Mutations in a minibinder against a Bacillota L,D-transpeptidase

The target is the catalytic domain of an L,D-transpeptidase from Bacillota.

Target sequence: MTIRVYKAQRALEAWRDGRCVLRAGVSLGPGAAEGRKLREGDLRTPEGGYFVCAKNASSKYYLSLGISYPNARDAREGFARGEITGEQLEAIISAEIGRRRPDWDTPLGGFVMIHGEHPGGRTGDWTAGCAALKNADMRALFEMAEIGDEVEILP

Starting binder: MKIEEEFKSLEGENTEYKKDGKYLIIIDKKTGIVYYLLKKEDDSFKLYVFLNDVAYLVLDEDEIANILKAAAYRTR

Modelled complex:
């Protein structure tokens, strides 16, 4: 299955066998229109190719899927900016090649999730860079999603 | 081993060689973008090669040597 997030449209789609099996609205963070996520705390949503690397049925935001940010491109650029070490760069690249969860505790940030609603009912771009769905849509997505499923995040 | 010497020889007009502990790195001088990352281990090497935005891991020393020779030839 491929999950597609369209940042500008504030939309999420799930695709299976060339068919769209879910369409949902998403809430992002206040940095989403500024460009793709580059580092911890920028409130931006990543752009590019990722995969589902975690599933959590016990989230404060209902249900969550962990996204494999940072990927090799993110790390390559973060190293070029002087923000991570060669050791951190190698570890992130190795995780992508092995389709494992990357190190989420580097200066590039992590813990980028697709998840359900804020318990207080917030709307608009209320996340810190994660993609939030209505709980009904999140439940439908969560039941279909598997570790290793592709996640494409588009501007 | 000759692999380290050949890797360092990839430094040129538009590239810079860096060493960070056991990590040997070739970057673009202007952008800092990594072209090659070589991890030195006790008796072996791991070469990461970037083709566009995709990273490839090469473990075989003969393959590593061939890749480095090809890269060096293009810079001469």
């Amino acid at each position: 299955m491929t999950i597609r997030v369209y940042k500008a449209q504030r939309a999420l789609e799930a695709w299976r066998d060339g068919r769209c099996v879910l369409r949902a609205g998403v809430s992002l963070g206040p940095g989403a229109a500024e460009g793709r996520k580059l580092r911890e705390g920028d409130l931006r949503t990543p752009e590019g190719g990722y995969f589902v690397c975690a599933k959590n049925a016990s989230s404060k935001y209902y249900l969550s899927l962990g996204i494999s940010y940072p990927n090799a491109r993110d790390a390559r650029e973060g190293f070029a900016r002087g923000e991570i070490t060669g050791e951190q760069l190698e570890a992130i690249i190795s995780a992508e090649i092995g389709r494992r969860r990357p190190d989420w505790d580097t200066p590039l940030g992590g813990f980028v999730m697709i998840h359900g609603e804020h318990p207080g009912g917030r709307t608009g771009d209320w996340t810190a860079g994660c993609a939030a769905l209505k709980n009904a849509d999140m439940r439908a997505l969560f039941e279909m999603a598997e570790i290793g499923d592709e996640v494409e995040i588009l501007p | 081993m000759k692999i380290e010497e050949e890797f360092k020889s990839l430094e040129g007009e538009n590239t810079e060689y860096k060493k960070d502990g056991k990590y040997l790195i070739i970057i673009d001088k202007k952008t800092g973008i990594v072209y090659y990352l070589l991890k030195k281990e006790d008796d072996s090497f791991k070469l990461y090669v970037f083709l566009n935005d995709v990273a490839y891991l090469v473990l075989d020393e003969d393959e590593i040597a061939n890749i480095l020779k090809a890269a060096a030839y293009r810079t001469r």

All structures and outcomes here are computed predictions, and none has been confirmed by experiment.

The first candidate carries L37V+Y48H, and predicted binding is greatly reduced relative to the starting design, which remains the reference. The binder's Leu37 lies against target Leu89 and Glu90, while its Tyr48 hydrogen-bonds to Glu90 and covers Ile93 and Ile97. The shorter replacements may not reach as far, but the model finds no reliable placement for the mutant.

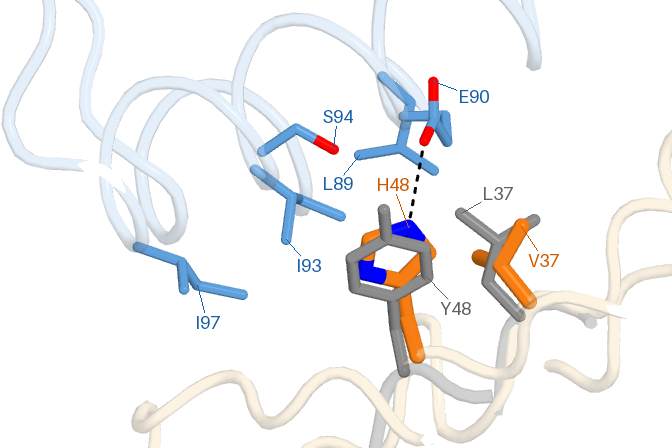
L37V+Y48H near target Leu89, Glu90, Ile93 and Ile97, with old side chains gray, new ones orange and target residues blue. In every panel, a dashed line is a polar contact in that particular model; the text counts only contacts that most of the models share.

Y48E+D53E is predicted to impair binding severely, leaving no dependable complex. Glutamate at binder position 48 would put a negative charge beside target Glu90 and remove a ring from the isoleucines. That seems more disruptive than lengthening the binder's Asp53, the salt-bridge partner of target Arg76, though the mutations are not tested apart.

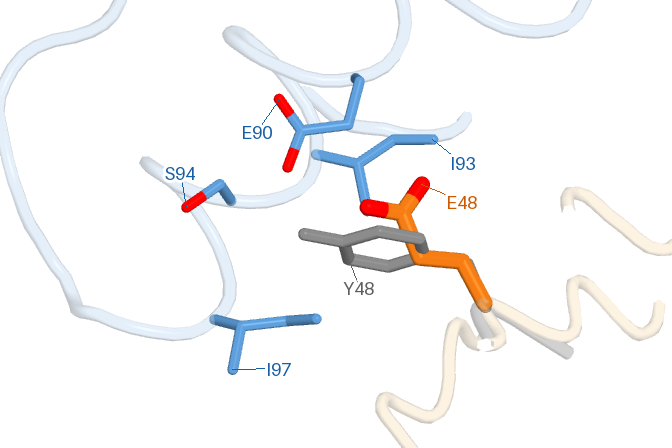
Y48E laid onto the reference pose, with target Glu90, Ile93 and Ile97.

With I33E+F50Q, the design is much less likely to bind, by the model, and its placement is uncertain. In the reference, binder Ile33 rests on target Arg76, Glu77 and Ala80, and binder Phe50 on Arg76 and Ile93. Polar replacements probably give up nonpolar packing, and the new acid may repel Glu77.

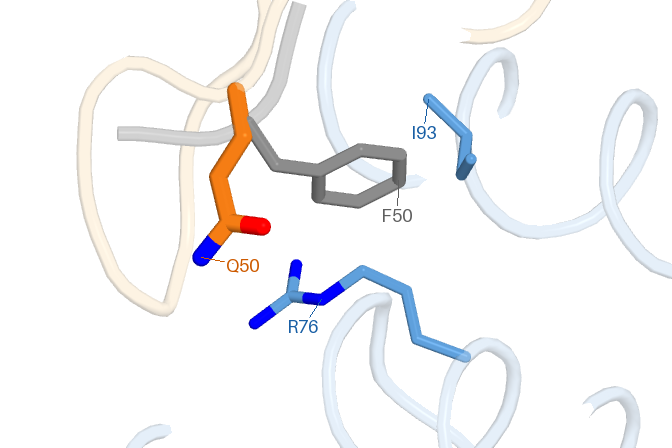
F50Q beside target Arg76 and Ile93.

I25E+Y48F+F50D also sharply reduces predicted binding and yields no trustworthy pose. Acids replace the binder's hydrophobic contacts with target Phe79 and Ile93, where shedding water from a charge should be costly. Position 48 also loses the hydroxyl that bonds to target Glu90.

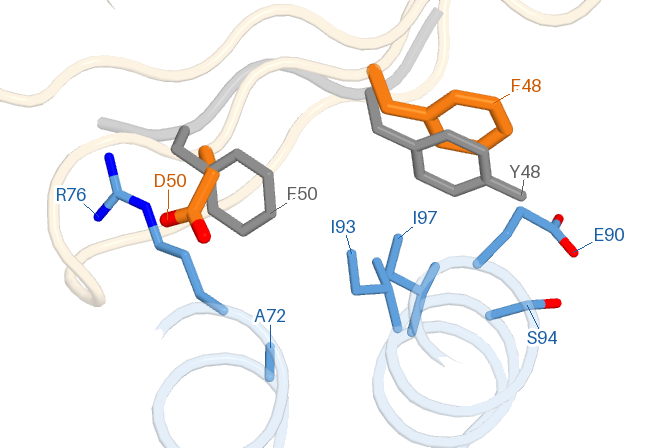
Y48F+F50D overlaid on the reference pose, with target Arg76, Glu90, Ile93 and Ile97.

The next candidate is E6M+A55P, and predicted binding is improved. The binder's Ala55 only grazes target Ala72, Ile93 and Ile97, whereas proline settles against them and against Glu96. Its compact ring plausibly fills this largely nonpolar patch. Binder position 6 has no lasting target contact before or after, although its contribution cannot be excluded. Both mutations enter the new reference.

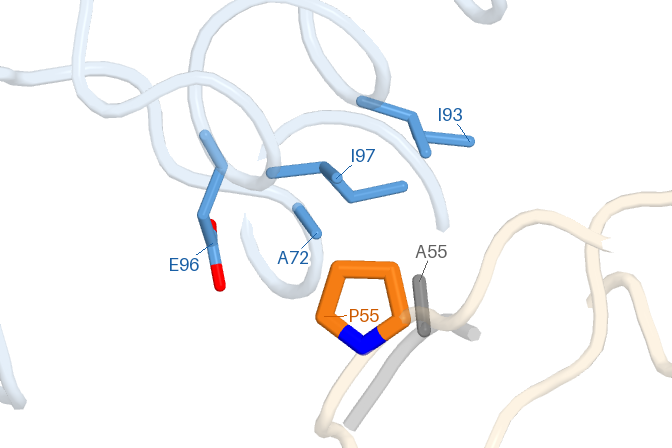
A55P among target Ala72, Ile93, Glu96 and Ile97.

I25F+P55D reduces predicted binding. Binder Phe25 keeps target Phe79 and reaches Gly86, but Asp55 holds none of proline's contacts. The binder's Asp53 also loses its salt bridge to target Arg76. New contacts from binder Asn52 and Tyr56 apparently do not compensate.

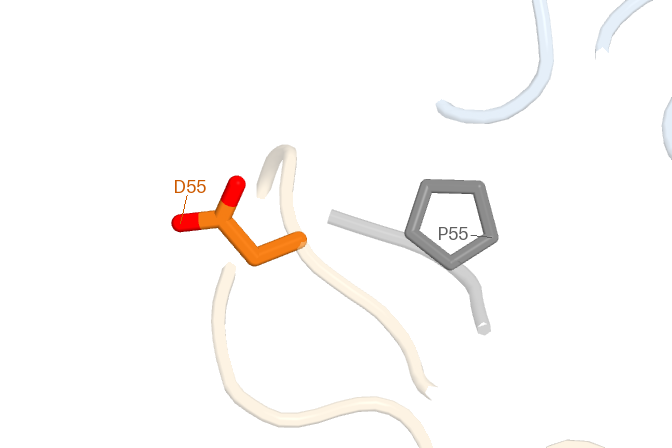
P55D with the old binder laid onto the new pose and no target residue near enough to draw.

For D20K+P55E+Y56F, predicted binding is greatly reduced, and no reliable complex emerges. Binder Glu55 would bring a charge to the target's isoleucines and Glu96. Replacing binder Asp20 may also remove a hydrogen bond to the backbone of target Gly86, while binder Tyr56 has little contact to lose.

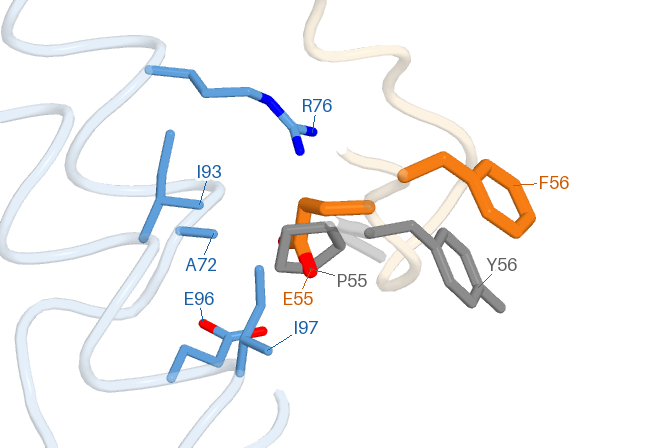
P55E+Y56F near target Ala72, Ile93, Glu96 and Ile97.

F50A+D53S is predicted to impair binding heavily. The model cannot place this candidate with confidence, but the old contacts suggest a reason: alanine cannot span target Arg76 and Ile93 as the binder's Phe50 does, and serine cannot form a salt bridge with that arginine.

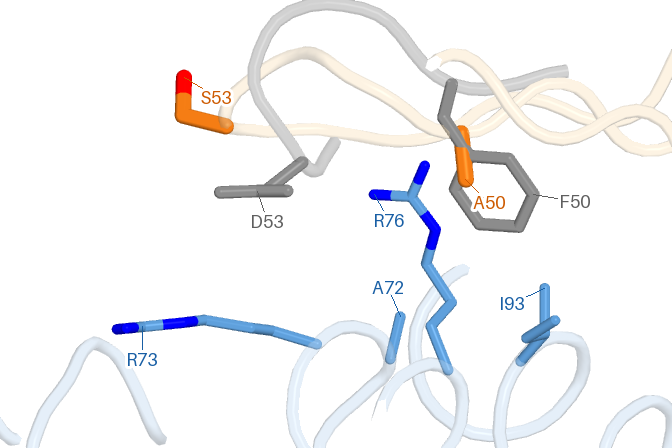
F50A+D53S laid onto the reference pose, with target Arg73, Arg76 and Ile93.

P55Y+Y56I makes binding much less likely, by the model. Binder Tyr55 touches target Ala72, Arg76 and Ile93 but gives up Glu96 and Ile97, and position 56 still only brushes Ile97. Meanwhile binder Ile33 leaves target Arg76 and Glu77, and binder Val34 loses its backbone hydrogen bond to Arg76. The larger ring may be disturbing the loop's hold on the arginine.

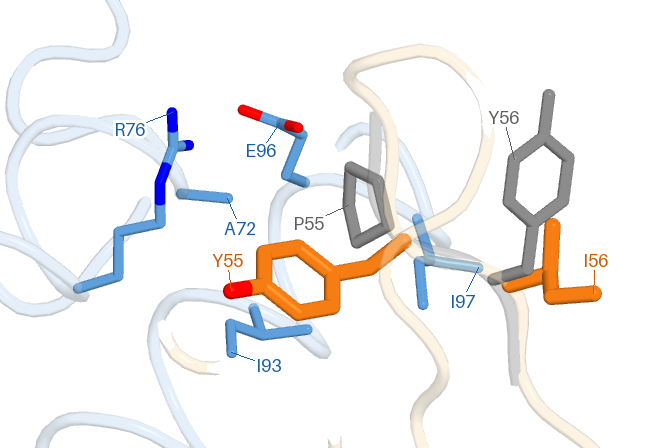
P55Y+Y56I with target Ala72, Arg76, Ile93 and Ile97.

With Y23N+I25F, predicted binding is essentially unchanged, and the reference stays. Binder Asn23 retains target Glu90 but loses the tyrosine's contacts with Gly86 and Glu87. Binder Phe25 picks up Gly86, and binder Tyr48 and Leu57 gain packing on target Ser94 and Ile97 respectively, so gains may offset losses.

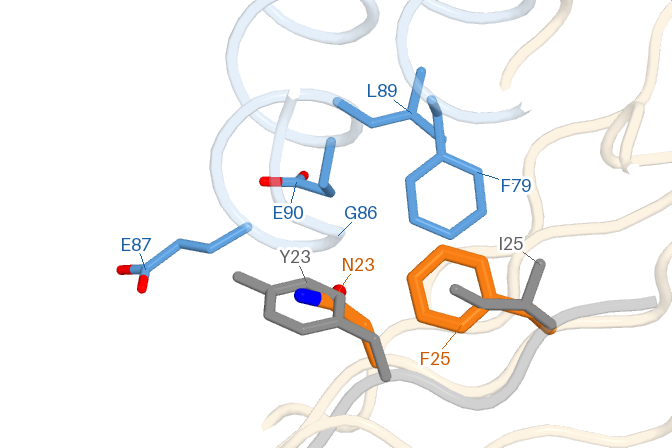
Y23N+I25F near target Phe79, Gly86, Glu87 and Glu90.

F50Y+Y56Q greatly reduces predicted binding. Binder Tyr50 stays on target Arg76 but no longer meets Ile93, perhaps because the added hydroxyl fits poorly there. Binder position 56 remains marginal to the interface, though an indirect effect of glutamine is possible.

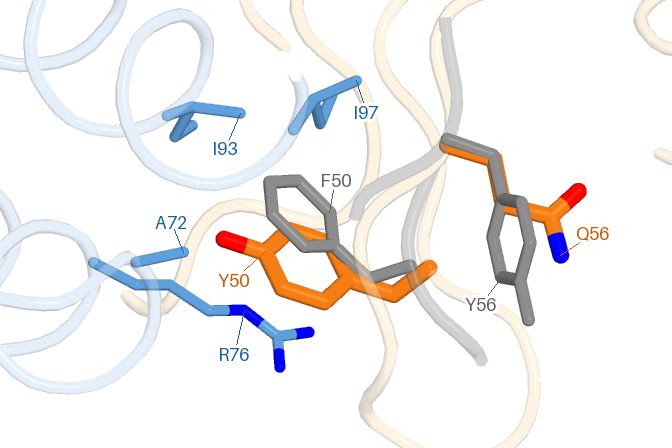
F50Y+Y56Q beside target Arg76, Ile93 and Ile97.

The candidate I27F+P55R+Y56I is far less likely to bind, by the model, and has no dependable pose. Binder positions 27 and 56 only skim the target in the reference. Suspicion therefore falls on exchanging compact Pro55 for a long, charged arginine, even with the target's acidic Glu96 nearby.

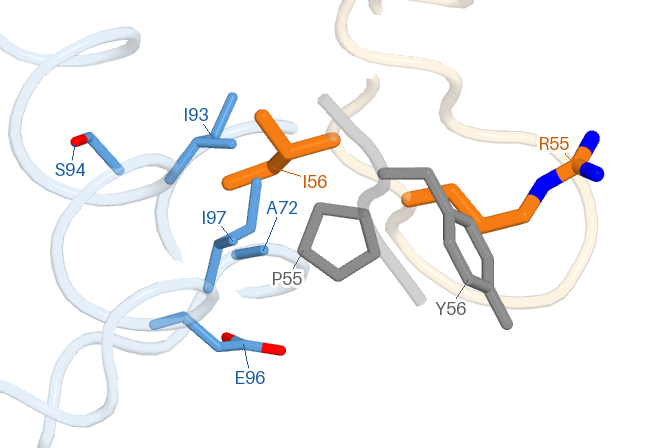
P55R+Y56I overlaid on the reference pose, with target Ala72, Ile93, Glu96 and Ile97.

I25Y+Y35K+L59T is predicted to improve binding and becomes the reference. Binder Tyr25 meets target Phe79 as isoleucine does, binder Lys35 just brushes target Arg76, and binder Thr59 makes no lasting contact. The binder also loses the Asp20 hydrogen bond and the packing of Leu37 on target Leu89. These contacts do not explain the gain.

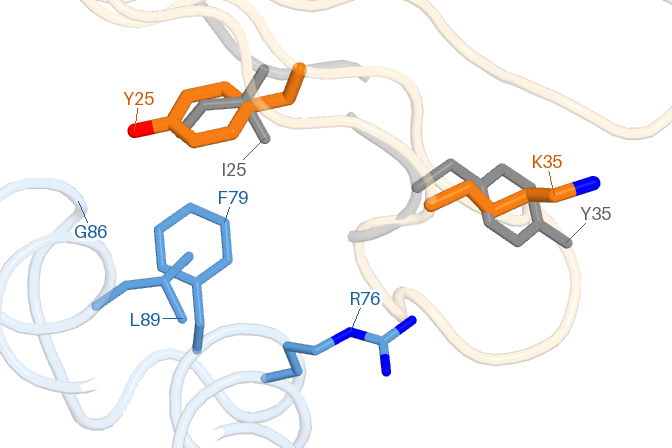
I25Y+Y35K near target Arg76, Phe79, Gly86 and Leu89.

Y23F+I33L+F50W reduces predicted binding. Each new side chain keeps its predecessor's partners, but binder Asp53 slips from target Arg73, and binder Pro55 from target Glu96. Altered shapes, perhaps the bulkier tryptophan, may nudge neighboring residues out of place.

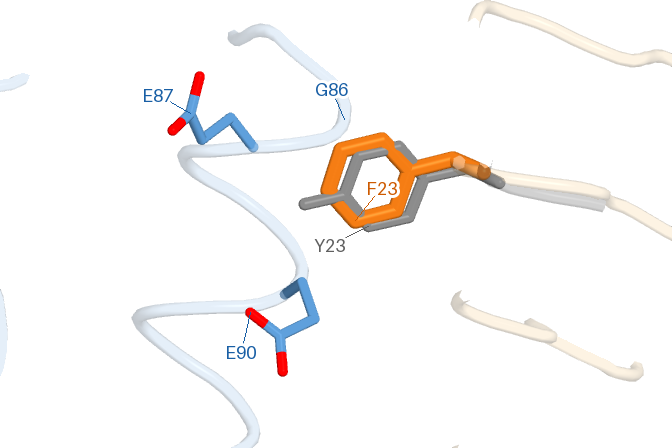
Y23F against target Gly86, Glu87 and Glu90.

With L37Y+K39Y+F50V, predicted binding drops steeply and the pose becomes unreliable. The binder gives up Lys39, which forms a salt bridge with target Glu90, and the new tyrosines may crowd that glutamate. Valine is probably too short to link target Arg76 and Ile93.

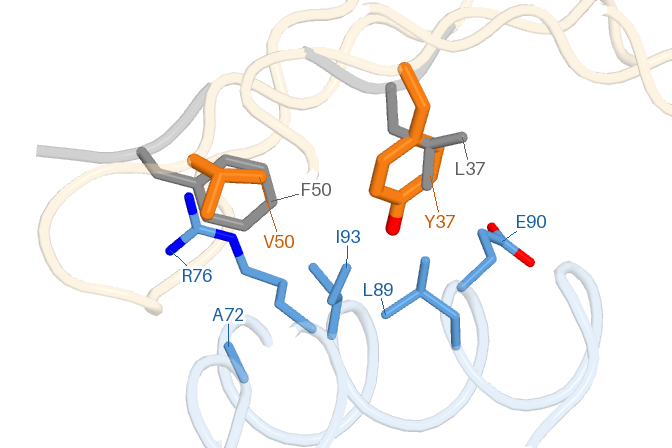
L37Y+F50V laid onto the reference pose, with target Arg76, Leu89, Glu90 and Ile93.

V34Q+D53Y is predicted to impair binding severely. Binder Gln34 hydrogen-bonds to target Arg76 but loses valine's packing on Phe79, while binder Tyr53 holds neither Arg73 nor Arg76. The pose shifts, and the binder's Asp20 and Tyr23 meet Phe79 in place of Tyr25. The original loop residues may help fix the binder's orientation.

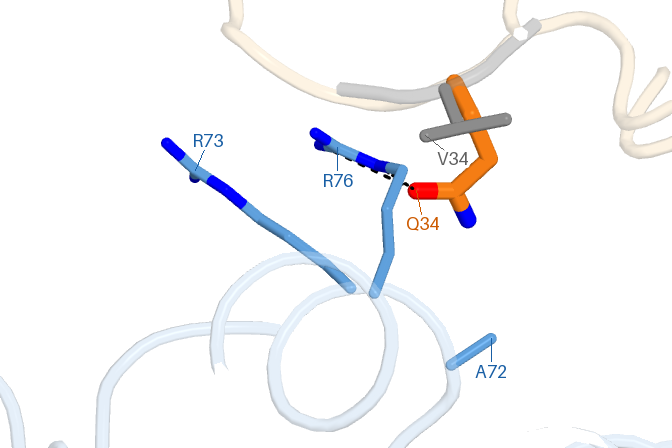
V34Q with target Ala72, Arg73 and Arg76, the old binder laid onto the new pose.

For F50I+P55E, predicted binding is greatly reduced. Binder Ile50 loses target Ile93. Binder Glu55 gains a salt bridge to target Arg76 but sits near the like charge of Glu96, and the backbone hydrogen bond from binder Val34 disappears. The new ion pair apparently cannot pay for these changes.

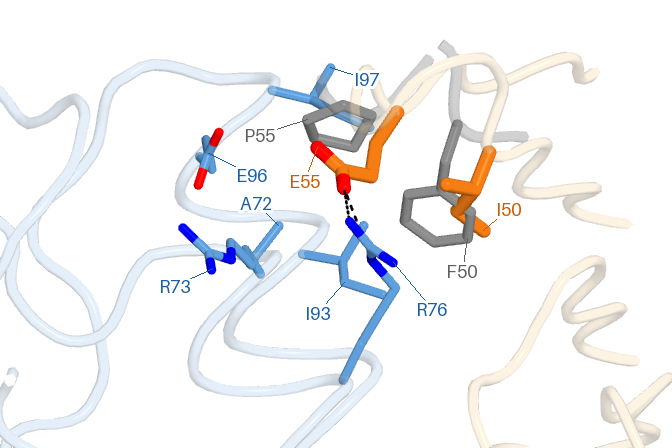
F50I+P55E among target Arg76, Ile93, Glu96 and Ile97.

The best design carries E6M+I25Y+Y35K+A55P+L59T. Its predicted binding is much improved over the start, and its interface is modelled with confidence.

Final binder: MKIEEMFKSLEGENTEYKKDGKYLYIIDKKTGIVKYLLKKEDDSFKLYVFLNDVPYLVTDEDEIANILKAAAYRTR

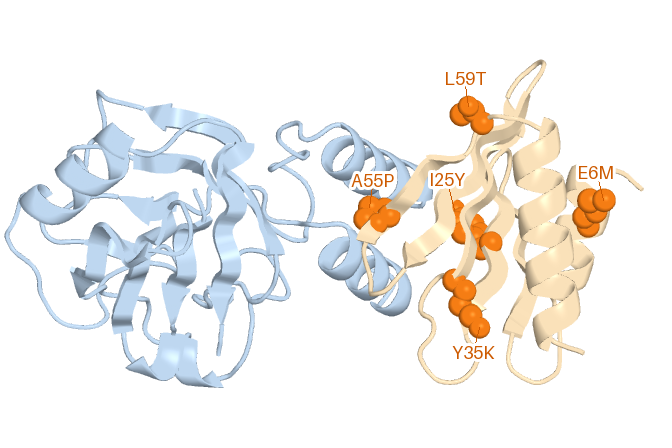
The final complex, with the target pale blue, the binder pale orange and side chains that differ from the start as orange spheres.

The predictions favor a binder that covers the nonpolar side chains of the target's helices and pairs with the charges beside them. Binder Tyr48, Phe50 and Pro55 gather around target Ile93, while binder Tyr25 and Val34 cover target Phe79. Target Glu90 takes a hydrogen bond from binder Tyr48 and a salt bridge from Lys39, with Tyr23 and Leu37 packed alongside. Target Arg76 is held by the binder's Asp53 carboxylate, Val34 backbone and nonpolar Ile33 and Phe50.

Because every candidate combines mutations, preferences at single positions remain inferences. On the binder, the model favors tyrosine at 48, phenylalanine at 50, compact proline at 55, a positive charge at 39 and a negative one at 53. Positions 23 and 25 appear more tolerant, with room for an aromatic ring at 25. The predictions argue against charge or bulk at 55, smaller or more polar residues at 50, and new acids facing the target's glutamates.